Editing an antibody Fv against a COG2929 protein

This site poses a mixed chemical problem: aromatic and aliphatic side chains lie close to charged groups and exposed backbone, so a binder must cover the nonpolar surface without leaving polar groups short of partners. The target is a COG2929 protein from an Anaerolineales bacterium, possibly a single domain of it. Every structure and binding change described here is a computational prediction rather than an observation.

Target sequence: MNEIYHYQGINFEWDAEKDYHNQKKHGVQFRSACDLFFDPFLMTDEDWFVEGERRHHVIGITKNWQIMFVAFVWRGETIRLISARIATNIERKRYERG

Starting Fv: VH: EVQLQESGPGLVQPSQSLSITCTVSGFSFKLVEDHWVRQSPGKGLEWLGVILETGATFYNAAFISRLSISKDNSKSQVFFKMNSLQTNDTAIYFCVRSVLGLVDHQYWGQGTLVTVSA VL: DVLMTQTPLSLPVSLGDQASISCRSSQTLIGFLGNNLLEWYLQKPGQSPKLLIYKASERLSGVPDRFSGSGSGTDFTLKISRVEAADLGVYYCFQNLYRPYTFGGGTKLEIK

In silico complex, binder last:
């Protein structure tokens, strides 16, 4: 079941079951990860997938001072969250350096 | 169709300020970054700075003391101001818009020539 | 700041030749996913620069396969396998891992 969340002029979406499992596995709700996209120091990169859809990865900080690693895709002008977790120590050091 | 258009003064005298307006049309994405790049005969391309969707700015250290970037989203305009111009600031100035993570959503203006001479 | 050094500054070729352009960075350009955040641009006379290659080796849609990027870390190469008149102009490498973002000094590809 898709959840839709409008936050600061951006439409976000995700699969509700995936959000539930993400919370159980990583302790992170997708809703709480959305403010990361407004981190001015956000770092992004992308991979190619089968079917031609590009998956993007970001490292950034939320308003709760958590440095997170988030995977998403663009669906038109909507951001679909795929996964969200606390950054590893290596990822944190790259964010803090950059 | 996305279009960026720079509007600048053309000719500026030394020690004066430069103001350029970039007008963006045909664009609807959020999470944009608006960069400024210049090109001079002796130095090629130089990245000058950026203003993010949030309004946060980052400037090239070589220009930070005299550069200001701002925007007015209601008019779809980005503003570039640089103080204390000298003759070596003569260049073509470009505005460039990109969208977070979308490499194929990068749009350049045609550039505006700014000549600094007495 | 990350220094980007291109060689050569001028590259005279005959049409149909292979061309090779080098770019070296003062710091590694490997991002957090292991990708090299190095881009190649071509600027033709009177035009704005155009992106050709991103992530060191990925061609933008519509860029001919005679353009190939390679390299990792601090050493990068752009190759053009059969130079055509449309390929003439100035090539720039560009890093977008660390602010301020920086361009190489440019390589002018021109006819002998």
């Amino acid at each position: 079941m898709n959840e839709i969340y409008h936050y600061q002029g951006i439409n976000f979406e995700w699969d509700a079951e995936k959000d539930y499992h993400n919370q159980k596995k990583h302790g992170v709700q997708f809703r709480s990860a959305c403010d990361l996209f407004f981190d001015p120091f956000l770092m992004t990169d992308e991979d190619w997938f089968v079917e031609g859809e590009r998956r993007h990865h970001v490292i950034g900080i939320t308003k709760n001072w958590q440095i997170m690693f988030v995977a998403f895709v663009w669906r038109g002008e909507t951001i679909r969250l795929i996964s969200a977790r606390i950054a590893t120590n290596i990822e944190r050091k790259r964010y803090e350096r950059g | 169709e996305v279009q960026l258009q720079e509007s600048g003064p053309g000719l500026v005298q030394p020690s004066q300020s430069l103001s350029i307006t970039c007008t963006v049309s045909g664009f609807s994405f959020k999470l944009v970054e608006d960069h400024w790049v210049r090109q001079s005969p002796g130095k090629g391309l130089e990245w000058l700075g950026v203003i993010l969707e949030t309004g946060a700015t980052f400037y090239n250290a070589a220009f930070i003391s005299r550069l200001s970037i701002s925007k007015d989203n209601s008019k779809s305009q980005v503003f570039f101001k640089m103080n204390s111009l000298q003759t070596n600031d003569t260049a073509i100035y470009f505005c460039v818009r990109s969208v977070l993570g979308l490499v194929d959503h990068q749009y350049w203006g045609q550039g505006t020539l700014v000549t600094v001479s007495a | 700041d990350v220094l980007m050094t291109q060689t050569p500054l001028s590259l005279p070729v005959s049409l149909g030749d292979q061309a090779s352009i080098s770019c070296r960075s003062s710091q590694t350009l490997i991002g957090f996913l292991g990708n090299n955040l190095l881009e190649w641009y071509l600027q033709k006379p009177g035009q704005s620069p155009k992106l050709l290659i991103y992530k060191a080796s990925e061609r933008l849609s519509g860029v001919p396969d005679r353009f190939s990027g390679s390299g990792s870390g601090t050493d990068f190469t752009l190759k053009i396998s059969r130079v055509e008149a449309a390929d003439l102009g100035v090539y720039y490498c560009f890093q977008n891992l660390y602010r301020p973002y920086t361009f190489g000094g440019g390589t002018k590809l021109e006819i002998k």

Binder residues are marked VH or VL and numbered sequentially along each chain, not by an antibody numbering scheme; unmarked residues belong to the target. At the start, VH covers a nonpolar surface around F37, P40 and W74, while the first CDR loop of VL lies against the strands bearing D45, H57 and F69. Each round begins from the best design so far and is compared with it.

Round 1 makes the edit VL R99K, replacing an arginine that hydrogen bonds to the P40 backbone. The variant is predicted to bind more weakly and is dropped. It cannot be placed reliably on the target, so its contacts are unknown. Lysine keeps the charge, which suggests that the reach or hydrogen-bonding geometry of arginine matters.

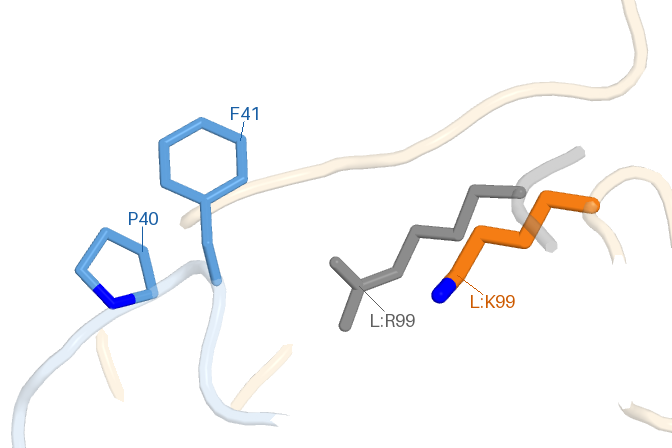
VL R99K near target P40 and F41, with the old side chain gray, the new one orange and target residues blue. In every panel, a dashed line is a polar contact in that particular model; the discussion ignores those that don't recur across predictions.

Round 2 combines VH L52K with VL N35V. The leucine rests on P40, and the asparagine hydrogen bonds to D45 and the E46 backbone. The modelled interaction gets much weaker, and both edits are discarded. No dependable bound structure emerges. One edit puts charge at a nonpolar contact and the other removes a hydrogen-bonding amide, so either could be responsible.

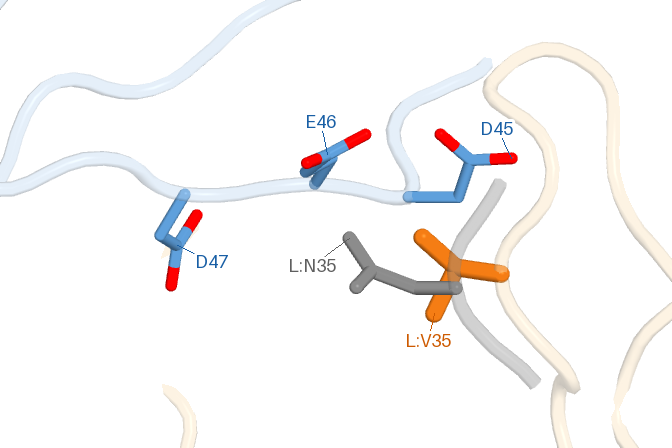
VL N35V beside target D45, E46 and D47.

In round 3, VL L37H replaces a leucine that only grazes D45. The edit is predicted to strengthen binding and is carried forward. The histidine sits against D45 and hydrogen bonds to it, while the VL L33 backbone gains a bond to D45 and VL K55 loses its bond to the E46 backbone. The likely benefit is a polar partner for a carboxylate that leucine could not satisfy.

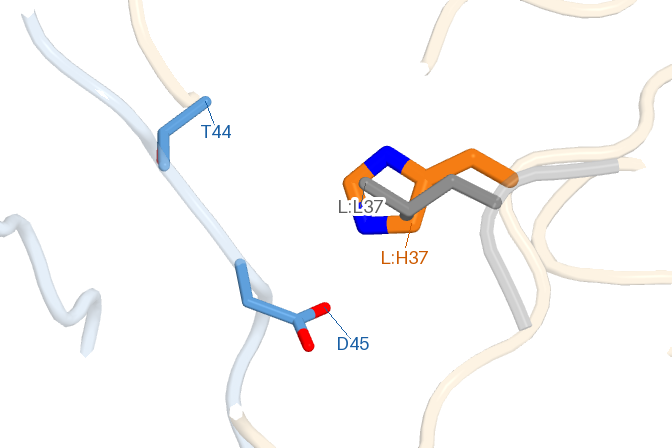
VL L37H with target T44 and D45.

Round 4 tests VH T54L, where threonine touches F38. This variant is predicted to bind more tightly and becomes the best design so far. Leucine contacts the same residue, but its larger, wholly nonpolar side chain probably covers the aromatic ring better.

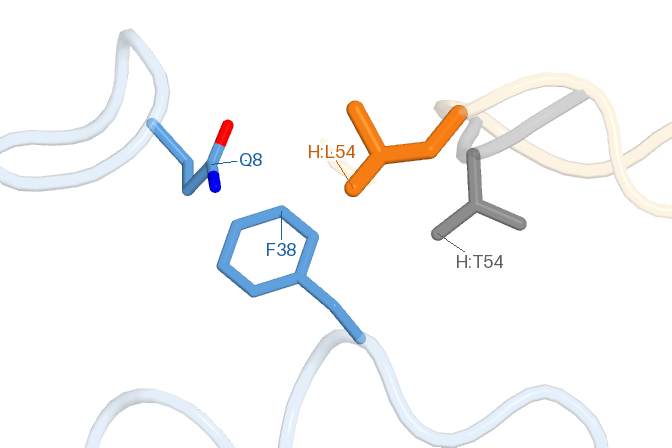
VH T54L with target Q8 and F38.

In round 5, VH L31G removes a side chain lying among I10, F37, F38, W74 and I79. The edit is predicted to weaken binding greatly and is rejected. The binding arrangement becomes uncertain. Glycine presumably leaves this hydrophobic pocket empty and may also loosen the loop.

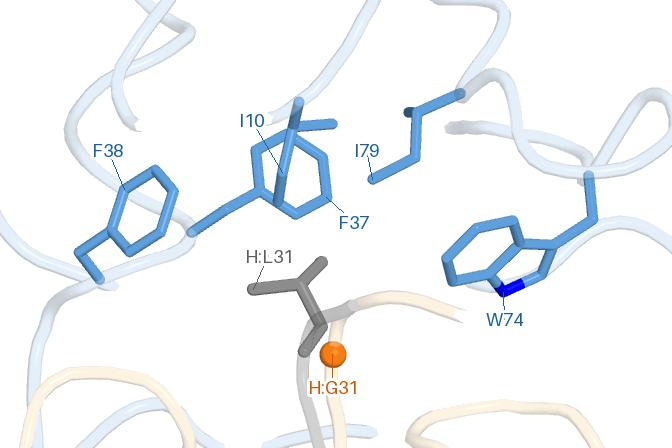
VH L31G, laid onto the earlier design's pose, with target I10, F37, F38, W74 and I79.

Round 6 pairs VH L100I with VH L102R. The first leucine contacts F37, L42, T44 and F72 and bonds to W74 through its backbone; the second leans on W74. The modelled interaction gets weaker, so neither edit stays. Isoleucine retains only the backbone bond, and VH F29 loses contact with W74. Arginine still touches W74 and adds a hydrogen bond to the G76 backbone. A poor fit of the beta-branched isoleucine is a plausible cause, although the edits are not separated.

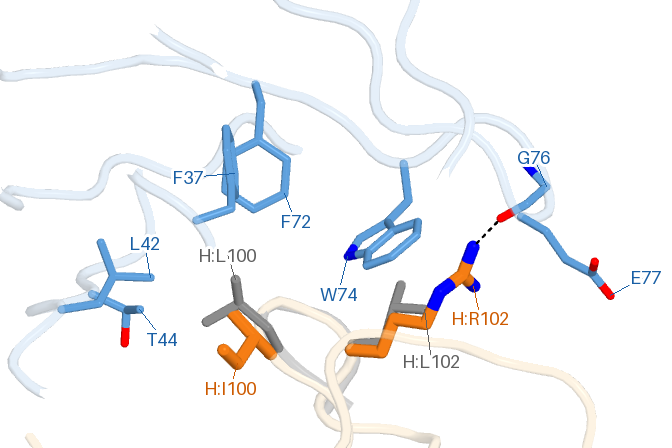
VH L100I and VH L102R with target F37, L42, T44, F72, W74, G76 and E77.

Round 7 enlarges another neighbour of W74 with VH V99L. The variant is predicted to bind much more weakly and is set aside. Leucine still meets W74 and VH L102 gains contact with H56, but VH L31 loses W74. The added bulk may disturb how the surrounding side chains fit around the tryptophan.

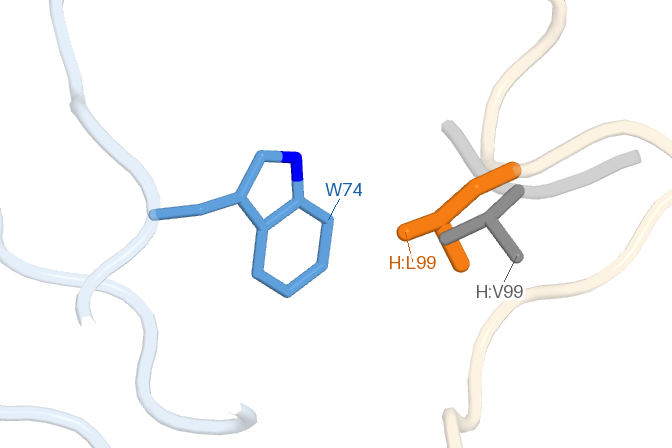
VH V99L beside target W74.

Round 8 introduces VH K30N and VH D104E. The lysine lies against I10, while the aspartate has no persistent target contact. Together they are predicted to weaken binding and are not kept. Asparagine still touches I10, glutamate forms a salt bridge with R54, and the VL G31 backbone gains a hydrogen bond to R94. These contacts do not explain the loss, though asparagine may offer I10 less nonpolar surface.

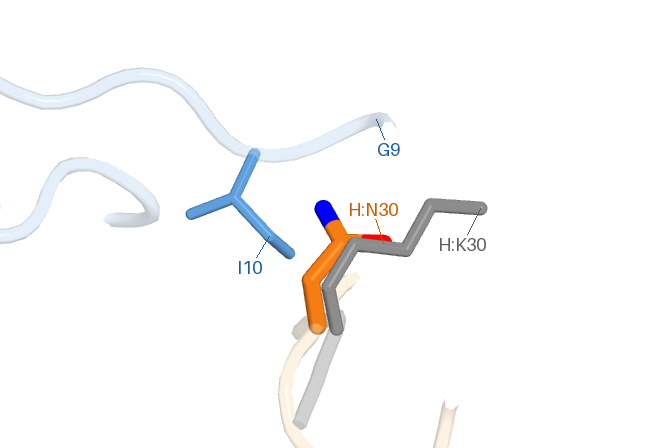
VH K30N near target G9 and I10.

In round 9, VL K55S shortens a lysine that touches E46 but also lies near the positive R54. Predicted binding is about unchanged, and the lysine stays. Serine makes no lasting contact, so losing E46 may be offset by relief from charge repulsion.

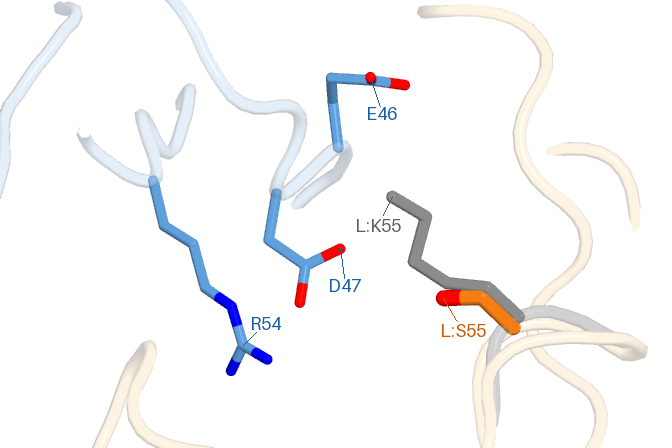
VL K55S with target E46, D47 and R54.

Round 10 tests VL Y98W, at a tyrosine with no consistent contact in the best design so far. The modelled interaction gets weaker and the edit is dropped. Tryptophan only brushes the target's terminal G98, and VL Y54 gains a hydrogen bond to R54. Neither change accounts for the result.

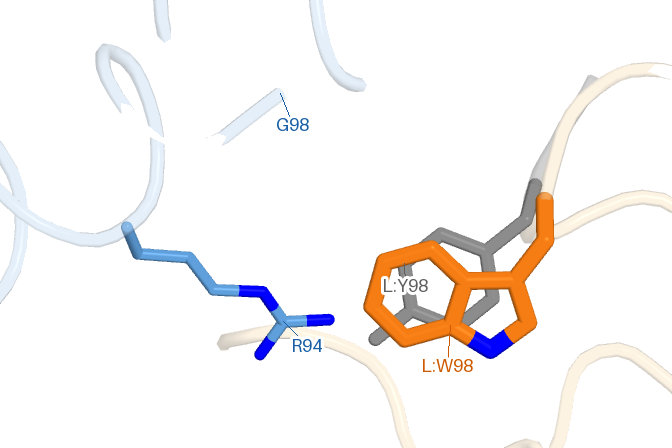
VL Y98W near target R94 and G98.

Round 11 combines VH V99L, at the valine beside W74, with VH D104E, at the noncontacting aspartate. The pair is predicted to bind more weakly and is discarded. Leucine touches W74, while glutamate finds no stable partner. Crowding at VH 99 is again plausible; the loss is smaller than with VH V99L alone, for no reason visible in the glutamate's contacts.

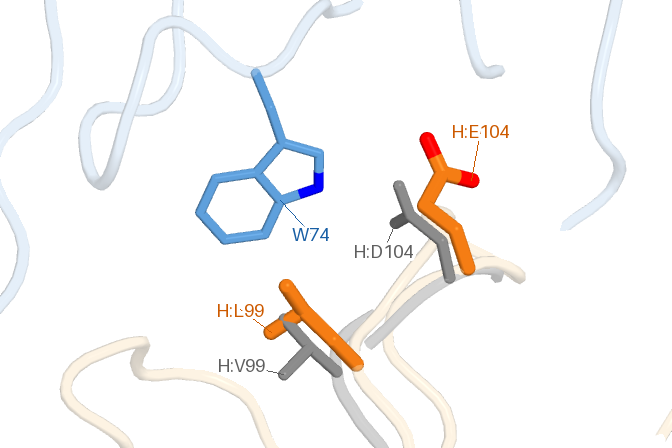
VH V99L and VH D104E, with target W74.

In round 12, VL R99E reverses the charge of the residue bonded to the P40 backbone. The edit is predicted to weaken binding sharply and is rejected. No trustworthy pose is found. Glutamate cannot donate a hydrogen bond to a backbone carbonyl, which may explain why it fares worse than lysine.

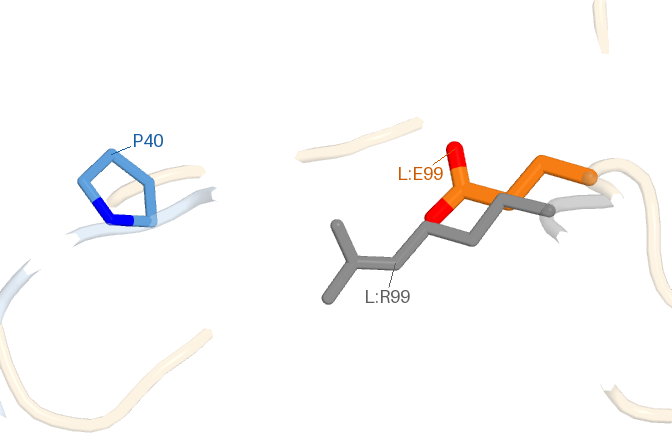
VL R99E near target P40.

Round 13 makes VH D104E and VH H105F, both at residues without sustained target contact. The modelled interaction stays about the same, and neither is adopted. The new side chains also fail to engage the target, consistent with the neutral result.

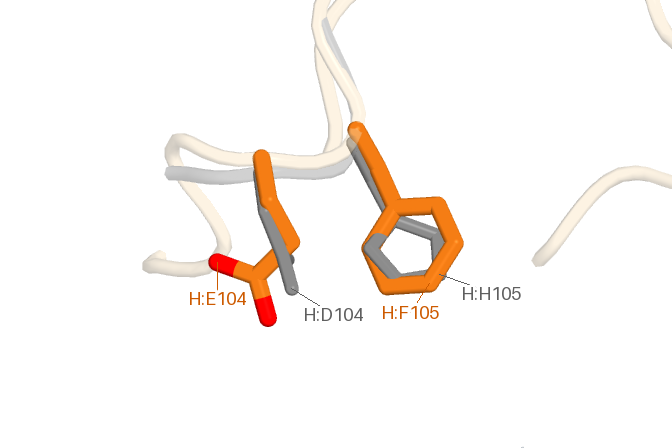
VH D104E and VH H105F, with no target residue close enough to be drawn.

Round 14 applies VH L54F to the leucine on F38. The variant is predicted to bind more weakly, so leucine remains. Phenylalanine reaches I10 as well as F38, but VH L31 loses F38 and VL R99 loses its bond to P40. The backbone bond to R94 shifts from VL I30 to VL G31. The ring is probably too bulky, displacing other contacts.

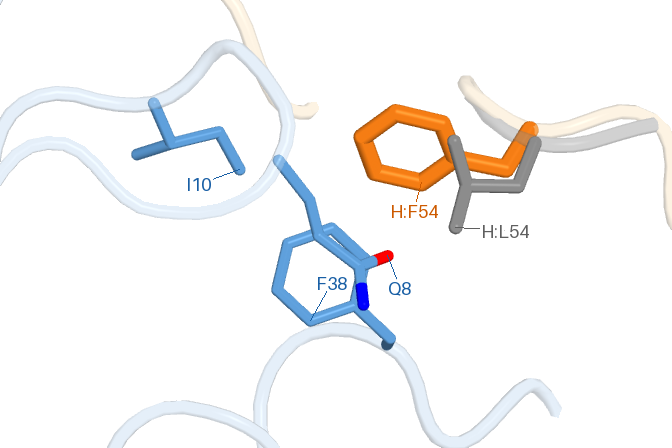
VH L54F with target Q8, I10 and F38.

Round 15 joins VH D104E with VL Y98K; neither old residue holds a regular target contact. The pair is predicted to strengthen binding, and both edits are carried forward. Glutamate forms a salt bridge with R54, plausibly through its extra reach, while lysine has no settled contact. The bridge appears in only some variants carrying VH D104E, and neither edit is tested alone, so the gain belongs to the pair.

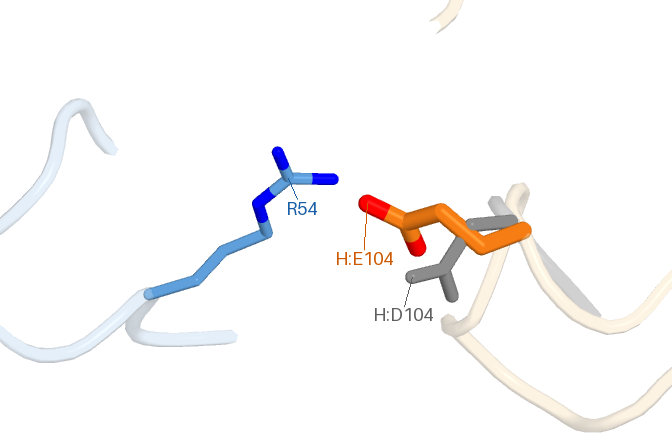
VH D104E with target R54.

In round 16, VL F32N replaces a ring that contacts M43, T44, D45, H57, V58, I59, F69 and R94, at a position whose backbone bonds to D45. The modelled interaction gets much weaker and the edit is dropped. Asparagine touches only R94. The hydrogen bonds from VL I30 to R94 and VL N35 to D45 disappear, as does the VH F29 contact with G76. The phenylalanine thus appears to anchor its loop across the target's strands.

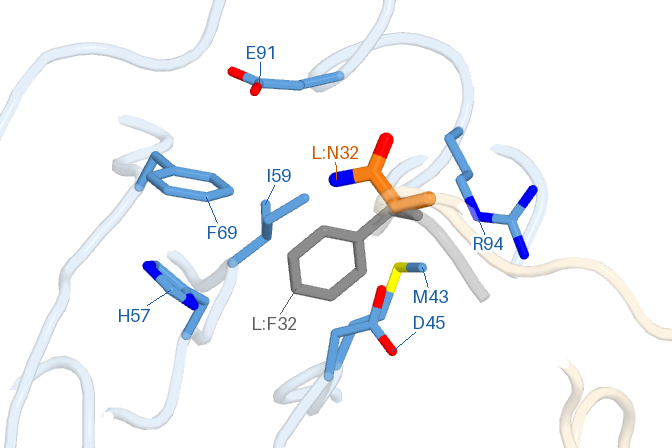
VL F32N with target M43, D45, H57, I59, F69, E91 and R94.

Round 17 tests VH L31M in the pocket formed by I10, F37, F38, W74 and I79. Predicted binding is essentially level, and leucine is retained. Methionine keeps these contacts except I79, while VH L100 loses T44. A flexible nonpolar side chain of similar size seems to fill the pocket adequately.

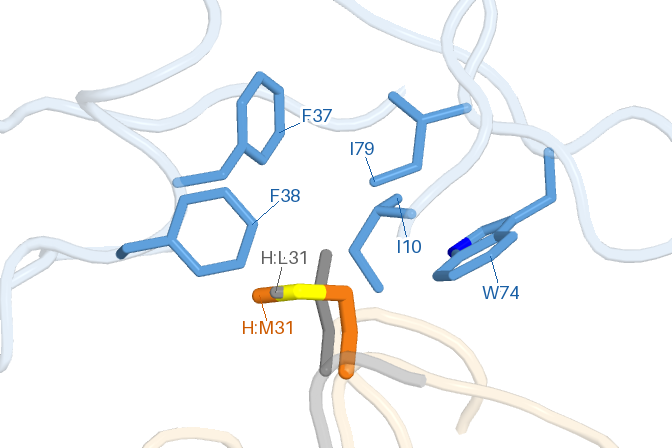
VH L31M with target I10, F37, F38, W74 and I79.

The best design overall comes from round 15 and carries VH T54L, VH D104E, VL L37H and VL Y98K. It is predicted to bind much more tightly than the starting Fv, with a confidently modelled interface.

Final Fv: VH: EVQLQESGPGLVQPSQSLSITCTVSGFSFKLVEDHWVRQSPGKGLEWLGVILELGATFYNAAFISRLSISKDNSKSQVFFKMNSLQTNDTAIYFCVRSVLGLVEHQYWGQGTLVTVSA VL: DVLMTQTPLSLPVSLGDQASISCRSSQTLIGFLGNNHLEWYLQKPGQSPKLLIYKASERLSGVPDRFSGSGSGTDFTLKISRVEAADLGVYYCFQNLKRPYTFGGGTKLEIK

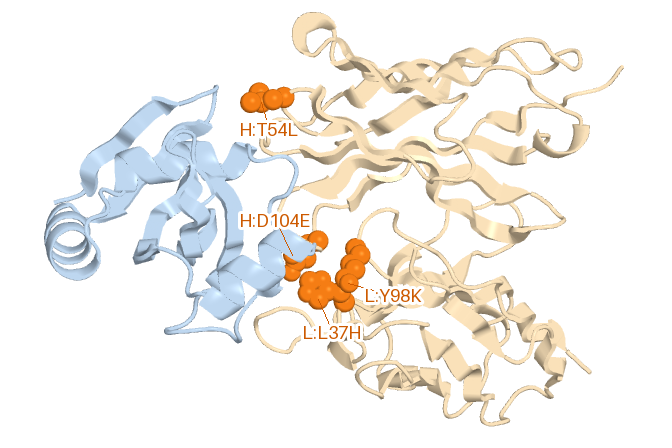
The whole final complex, with the target pale blue, the binder pale orange and side chains that differ from the start as orange spheres.

The predictions favor well-fitted nonpolar side chains at the core of this interface: phenylalanine at VL 32 across the strands, leucine or methionine at VH 31 in the pocket by F37, leucine at VH 54 on F38, and valine at VH 99 beside W74. Around the core they favor histidine at VL 37 for D45 and arginine at VL 99 for the P40 backbone. Evidence from paired edits, which is less direct, supports keeping VH K30, VH L52, VH L100, VH L102 and VL N35, and combining VH E104, which reaches R54, with VL K98. The changes to avoid are shrinking the hydrophobic anchors, adding bulk beyond valine at VH 99, leucine at VH 54 or tyrosine at VL 98, and removing hydrogen-bond donors that face D45 or the P40 backbone.